Self-test: what a nanobody needs to hold the helix-and-strand face of a putative lysozyme

The surface in question is a patch where helices lie beside a strand, with a short loop between them. Its middle is greasy, and charged and polar groups sit around it. The target is a putative lysozyme, and the sequence shown may be only one domain of it. The binder is a nanobody, a single antibody domain that usually grips through three loops, CDR1, CDR2 and CDR3, carried on a framework. Every structure and every outcome below is computed; none has been measured.

Target sequence: MMNERNGRHISLIDHVHQSIRNILFTRIGTRVEREEYGSLLPELLDMPLNDITLLRCNAAVVLAIARWEPRYQIEHAQTQVVPQNGSLAVQIQLSGSLNGNLQNYIIEA

Starting nanobody: QVQLVESGGGLVQAGGSLRLSCAASGSISSLAFMGWYRQAPGKQRELVAAILDDGDTDYADSVKGRFTLSRDNAKNTVYLQMNSLKPEDTAVYYCNVVELRLYWGQGTQVTVSS

Residues are numbered sequentially along each chain, not by an antibody scheme. On the target, the patch includes helix residues from D51 to R67, the loop residues P70 and R71, and the strand from Q73 to T79. The model finds no reliable placement for the starting nanobody, so its contacts cannot be read at the outset. Each variant is compared with the best design so far, which at first is the starting nanobody. Try to answer each question before reading on.

What happens when the binder's CDR2 mutation D53→Y is combined with the CDR3 mutation V98→A?

Result: This variant ranks worse, so the starting nanobody remains the best design so far. D53→Y swaps a negative charge for a large aromatic ring, and V98→A trims a greasy side chain. Neither the old nor the new residues have a dependable placement, so the contacts do not explain the loss, and the two mutations cannot be separated.

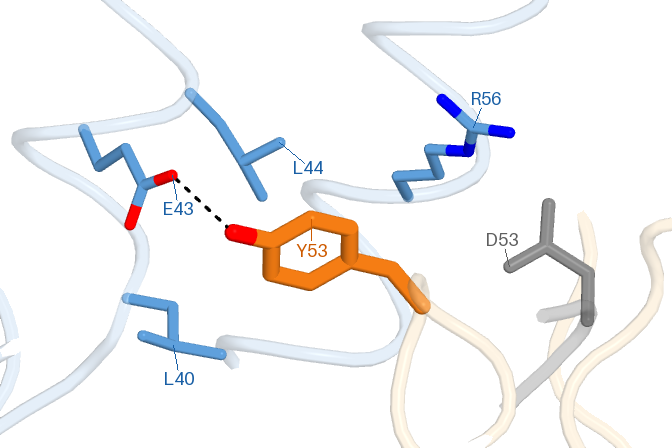
Close-up of D53→Y with the old binder laid onto the new pose, the old side chain in gray, the new one in orange and the target's residues, including E43, L44 and R56, in blue. Throughout, dashed lines are the polar contacts of just the one model drawn; the discussion ignores those that don't recur across predictions.

Next, the CDR2 mutation D56→E and the CDR3 mutation R101→T are made together. Is the pair an improvement?

Result: Yes, the variant ranks better and becomes the best design so far. E56 keeps the negative charge of D56 but has no lasting contact with the target. T101, which is shorter than arginine and uncharged, only grazes the target's N58 and A77. Such thin contacts do not account for the gain, and it belongs to the pair.

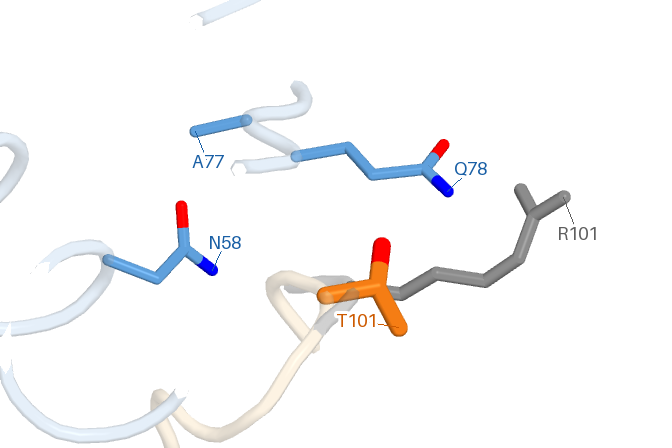
Close-up of R101→T, with the target's N58, A77 and Q78 drawn.

How does the binder fare with Y59→F in CDR2 and L102→Y in CDR3?

Result: A large predicted loss; the variant is set aside. Before the change, L102 nestles against the target's V62, I74 and H76, while Y59 has no stable contact. Afterwards neither residue can be placed reliably. Tyrosine is bulkier and more polar than leucine, which may suit this greasy spot poorly, but the two mutations were not tested apart.

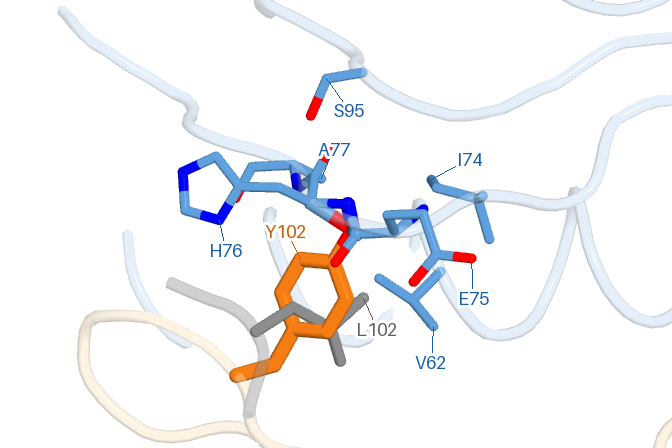
Close-up of L102→Y, with target residues including V62, I74, H76 and A77 drawn.

V98 in CDR3 touches the target's helix. What does the single mutation V98→I do?

Result: The variant is expected to be a stronger binder, and it becomes the best design so far. V98 rests on the target's N58, A59 and V62; I98 keeps all three and adds L63. The binder's F33 also now lies against the target's L55 and R56. Isoleucine is slightly larger than valine and just as greasy, so it may fill this spot a little better.

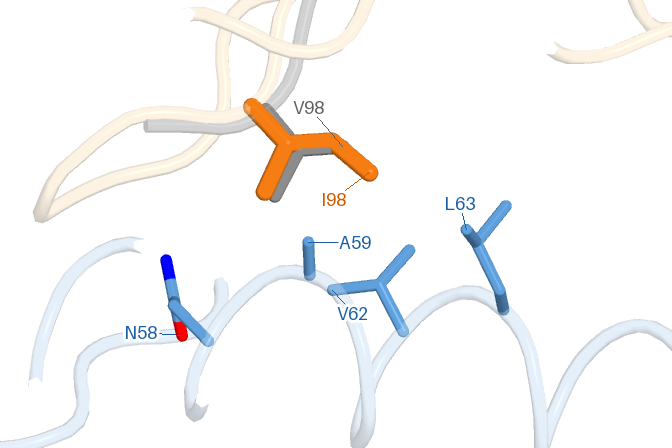
Close-up of V98→I, with the target's N58, A59, V62 and L63 drawn.

F33 sits in CDR1. What if this large aromatic residue becomes small and polar, through F33→T?

Result: This variant ranks far better and is the new best design so far. F33 covers the target's L55, R56 and A59, whereas T33 makes only light contact with A59 and L63. Meanwhile the binder's A50 and L52 come to rest on L63. The likely lesson is that the phenyl ring is too bulky here, and that losing contacts at one residue need not harm the whole.

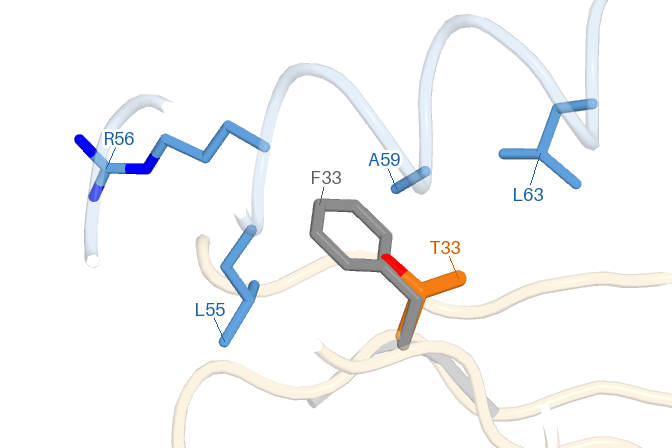
Close-up of F33→T, with the target's L55, R56, A59 and L63 drawn.

Does position 33 care whether its small side chain is polar? The test is T33→V.

Result: The variant comes out about level, so T33 stays. V33 sits more firmly on the target's A59, but the binder's A50 and L52 lose their contact with L63. Valine and threonine are similar in size, which suggests that size matters more than polarity at this position.

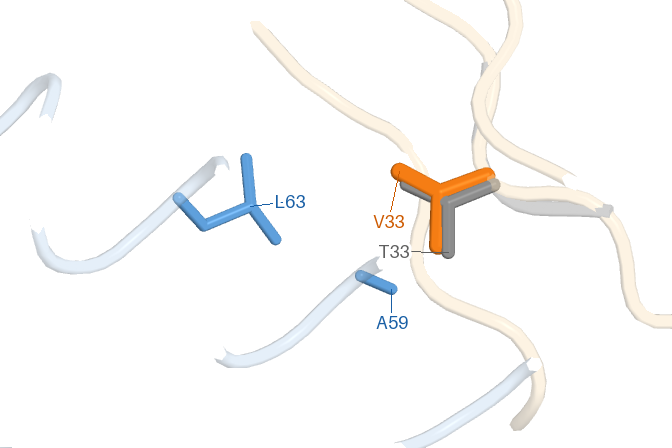
Close-up of T33→V, with the target's A59 and L63 drawn.

E99 is in CDR3. What follows from E99→Y, which trades a negative charge for an aromatic ring?

Result: No real change in rank, and E99 is kept. Both residues lie against the target's L55, and both make a hydrogen bond to N58 through the binder's own backbone. The neighboring L100 loses its contact with the target's L54. Because a backbone bond does not depend on the side chain, its survival may explain why the swap is tolerated.

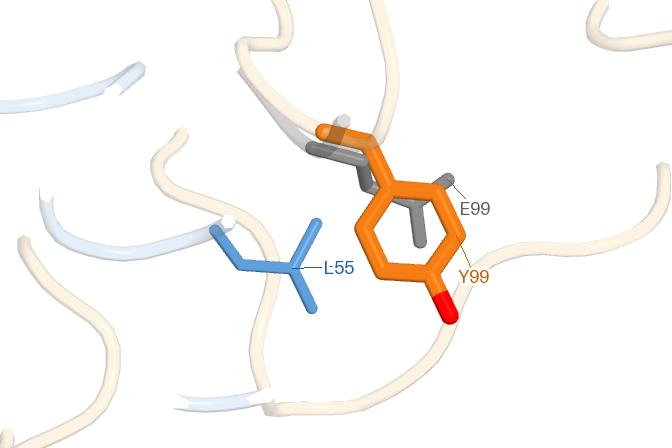
Close-up of E99→Y, with the target's L55 drawn.

Now consider L102 in CDR3 by itself. What does L102→D do?

Result: The variant is expected to be a much weaker binder, and it is dropped. L102 had been pressed against the target's V62, H76 and A77, and with D102 the model no longer finds a reliable placement. This is a single mutation, so the loss is its own. A negative charge probably pays a price for being buried where a greasy side chain had been.

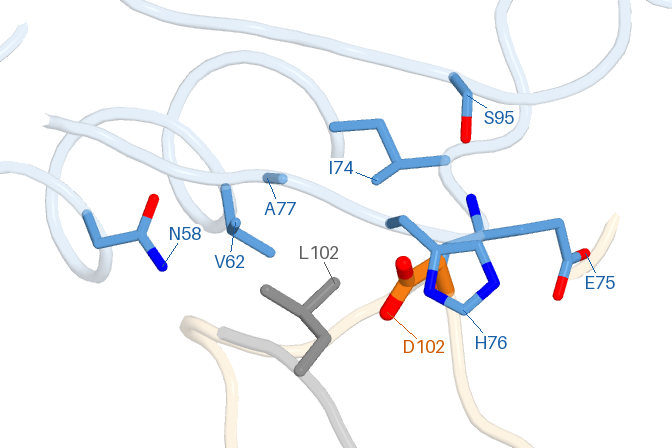
Close-up of L102→D with the variant laid onto the earlier design's pose, and target residues including V62, I74, H76 and A77 drawn.

One step earlier in CDR3 is L100. Can an aromatic residue stand in for it, as L100→Y?

Result: It ranks about the same, so L100 stays. The leucine touches the target's L54 and L55 and makes a backbone hydrogen bond to N58. Y100 keeps L55, exchanges L54 for D51 and loses that bond, while the binder's A50 lets go of L63. Tyrosine is partly greasy, so its ring may make up for what is lost.

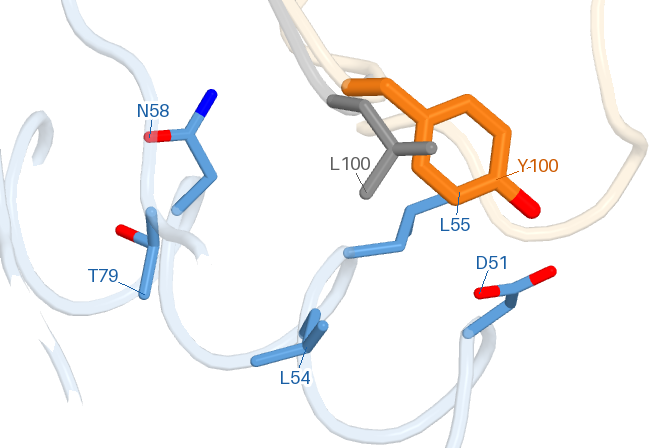
Close-up of L100→Y, with target residues including D51, L54, L55 and N58 drawn.

What is the effect of S29→L in CDR1 together with I98→H in CDR3?

Result: The variant ranks far worse, and the best design so far is unchanged. S29 had only brushed the target's L55, while I98 was packed among N58, A59, V62 and L63. Neither new residue has a trustworthy placement. Histidine is more polar than isoleucine and may fit poorly against that greasy surface, but S29→L could share the blame.

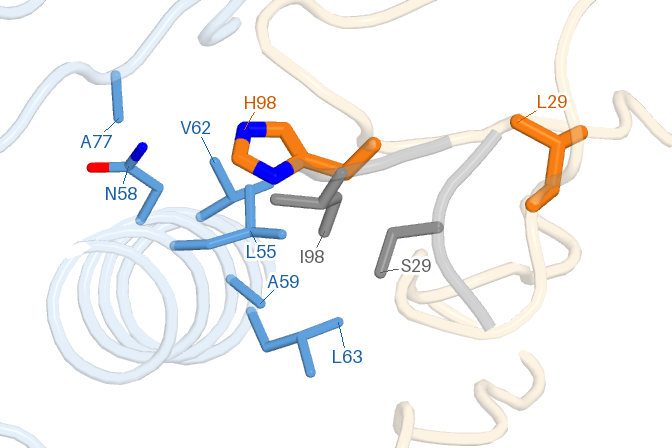
Close-up of S29→L and I98→H, with target residues including L55, A59, V62 and L63 drawn.

Two leucines change next: L31→Y in CDR1 and L102→G in CDR3. Where does that leave the binder?

Result: With a large predicted loss, so neither mutation is carried forward. L31 had been touching the target's I52, and L102 had been covering V62, H76 and A77. The new residues cannot be placed with confidence. Glycine has no side chain to cover the greasy surface, a plausible cause, though L31→Y may contribute.

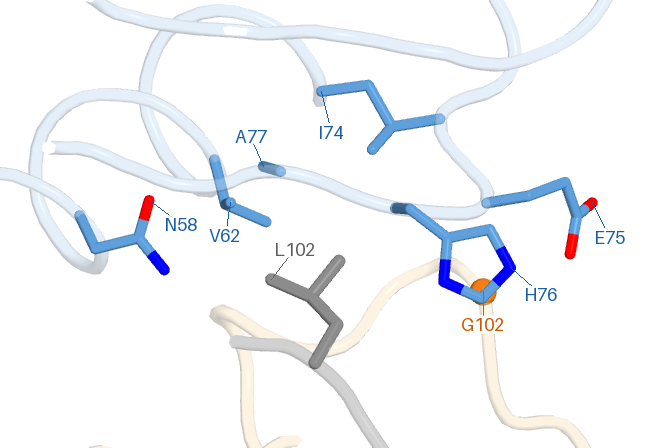
Close-up of L102→G with the variant laid onto the earlier design's pose, and target residues including V62, I74, H76 and A77 drawn.

Leucine and isoleucine contain the same atoms, joined differently. Is I98→L therefore a neutral swap in CDR3?

Result: No, this variant ranks far worse and I98 is retained. L98 still meets the target's N58, A59 and V62 but loses L63, and the binder's L100 loses L54. New contacts appear too: the binder's D61 forms a salt bridge with the target's R67, and L102 reaches I74. They do not rescue the variant. Since size and greasiness barely change, the shape of the side chain is the likeliest culprit.

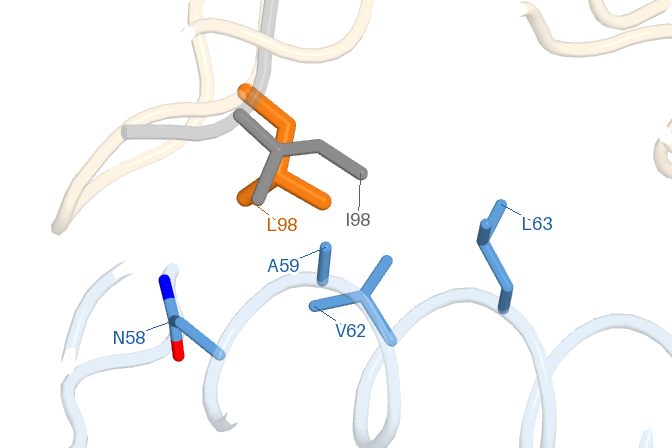
Close-up of I98→L, with the target's N58, A59, V62 and L63 drawn.

What if D58→E in CDR2 is paired with I98→V in CDR3?

Result: The pair is roughly on a par with the best design so far, which stays in place. D58 had a salt bridge with the target's R67; E58 keeps the charge but merely skims L63. V98 holds N58, A59 and V62 and gives up L63. Valine branches next to the backbone just as isoleucine does, which may be why it is tolerated where leucine is not, although D58→E could be masking a small effect.

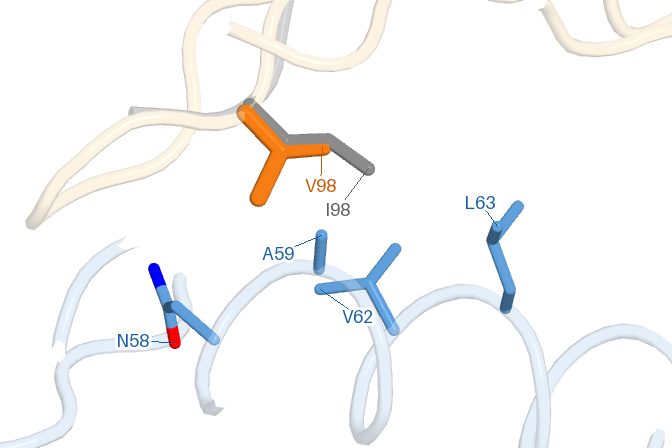
Close-up of I98→V, with the target's N58, A59, V62 and L63 drawn.

Two neighbors in CDR3 change at once, E99→G and T101→R, the second restoring the starting residue. What is the outcome?

Result: A predicted gain, and this variant becomes the best design so far. G99 gives up the contact with the target's L55 but keeps the backbone hydrogen bond to N58. R101, like T101, makes only slight contact with N58 and A77. Elsewhere, the binder's Q44 gains R71 and L102 gains I74, while A50 loses L63. Those two gains may help, but the credit cannot be divided between the mutations.

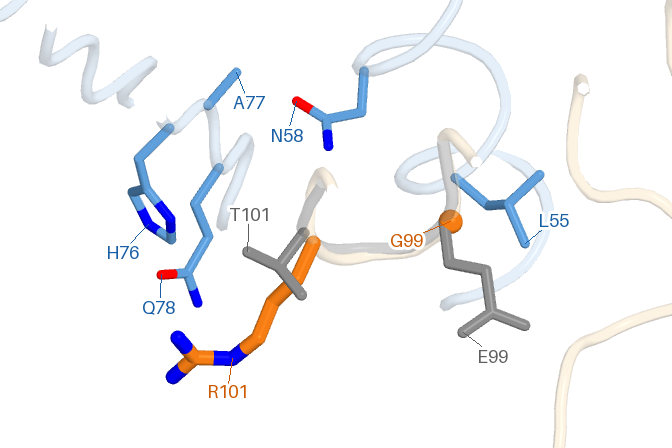
Close-up of E99→G and T101→R, with target residues including L55, N58, H76 and A77 drawn.

How does the binder respond to R101→N and L102→K, both in CDR3?

Result: It is expected to bind much more weakly, and the mutations are not kept. The whole binder shifts on the target. L102 had covered V62, I74, H76 and A77, but K102 keeps only H76, and N101 makes faint contact with E75 and H76. The binder's R45 loses its hydrogen bond to the backbone of I74, and L47 loses L63. A positively charged lysine is probably a poor substitute for leucine here, though R101→N changed alongside it.

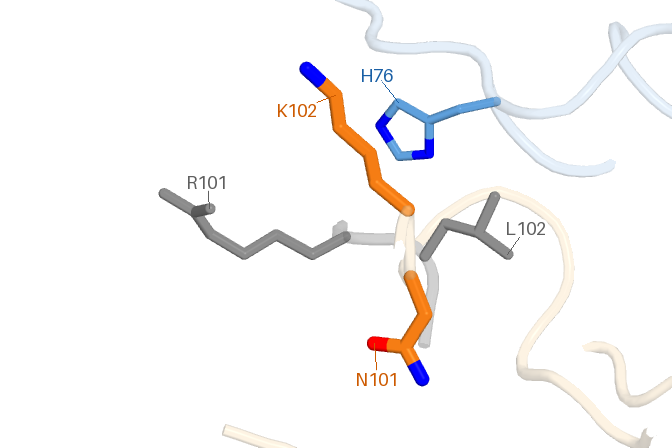
Close-up of R101→N and L102→K with the old binder laid onto the new pose, and the target's H76 drawn.

How much of the I98 side chain is needed? I98→A cuts it back to a stub.

Result: The variant ranks far worse, so I98 remains. A98 touches only the target's A59, having lost N58, V62 and L63. Other contacts go as well: L100's backbone hydrogen bond to N58, L102's hold on I74, and W104's hydrogen bond to the backbone of I74. The binder's L31 and A50 gain L55 and L63, but that does not compensate. Alanine is probably too small to fill the space.

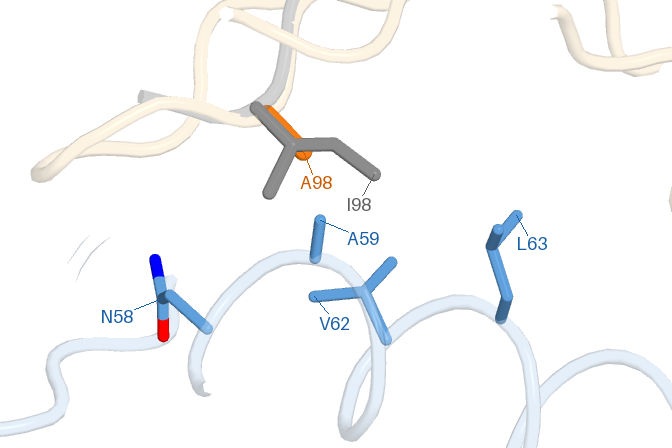
Close-up of I98→A, with the target's N58, A59, V62 and L63 drawn.

Finally, T33→I in CDR1 is joined to I98→V in CDR3. Do these two greasy residues work together?

Result: They do not; the predicted loss is large, and the best design so far stands. I33 rests on the target's A59, and V98 keeps N58, A59 and V62 without L63. Isoleucine is bulkier than threonine, which may crowd position 33. I98→V was tolerated earlier beside a different mutation, so suspicion leans toward T33→I, but the pair was never split.

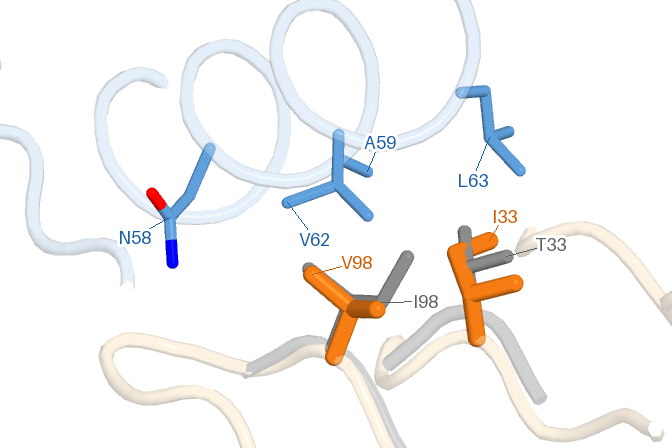
Close-up of T33→I and I98→V, with the target's N58, A59, V62 and L63 drawn.

The overall best is therefore the variant that combined E99→G with T101→R. Compared with the starting nanobody it carries F33→T, D56→E, V98→I and E99→G, and it has R101 as at the start. It ranks far better than the start, and the model now places it with confidence.

Final nanobody: QVQLVESGGGLVQAGGSLRLSCAASGSISSLATMGWYRQAPGKQRELVAAILDDGETDYADSVKGRFTLSRDNAKNTVYLQMNSLKPEDTAVYYCNVIGLRLYWGQGTQVTVSS

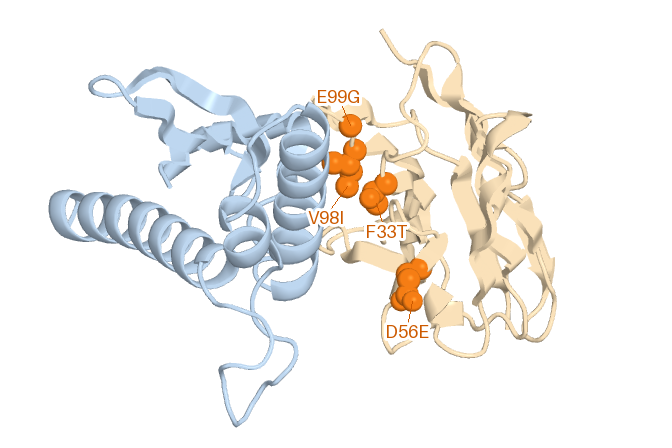
The whole final complex, with the target in pale blue, the binder in pale orange and the side chains that differ from the start shown as orange spheres.

What, then, does this target want from a binder? The predictions favor a greasy core in CDR3. Position 102 should be leucine, to cover the target's V62, I74, H76 and A77. Aspartate fails there on its own, and tyrosine, glycine and lysine all fail in pairs. Position 98 should be isoleucine, set against N58, A59, V62 and L63. Valine can be tolerated, but alanine and leucine each cause a large loss alone, and histidine does so alongside another mutation.

Around that core, position 33 favors a small side chain: threonine or valine rather than phenylalanine, with isoleucine doubtful. Position 100 accepts leucine or tyrosine against L55. Position 99 is permissive, perhaps because its backbone makes the bond to N58; glycine was part of a gain, but not by itself. Position 101 remains unsettled, since threonine and arginine each arrived in a winning pair.

The edges call for charge and hydrogen bonding. In the final model, the binder's D53 forms a salt bridge with R56, and R45 forms one with E75. R45 and W104 also hydrogen-bond to the strand's backbone at I74. D53 is worth keeping, though its only replacement was tested in a pair, and the two framework residues were never mutated. Above all, avoid charge, or a missing side chain, where leucine 102 meets the target, and avoid bulk at position 33.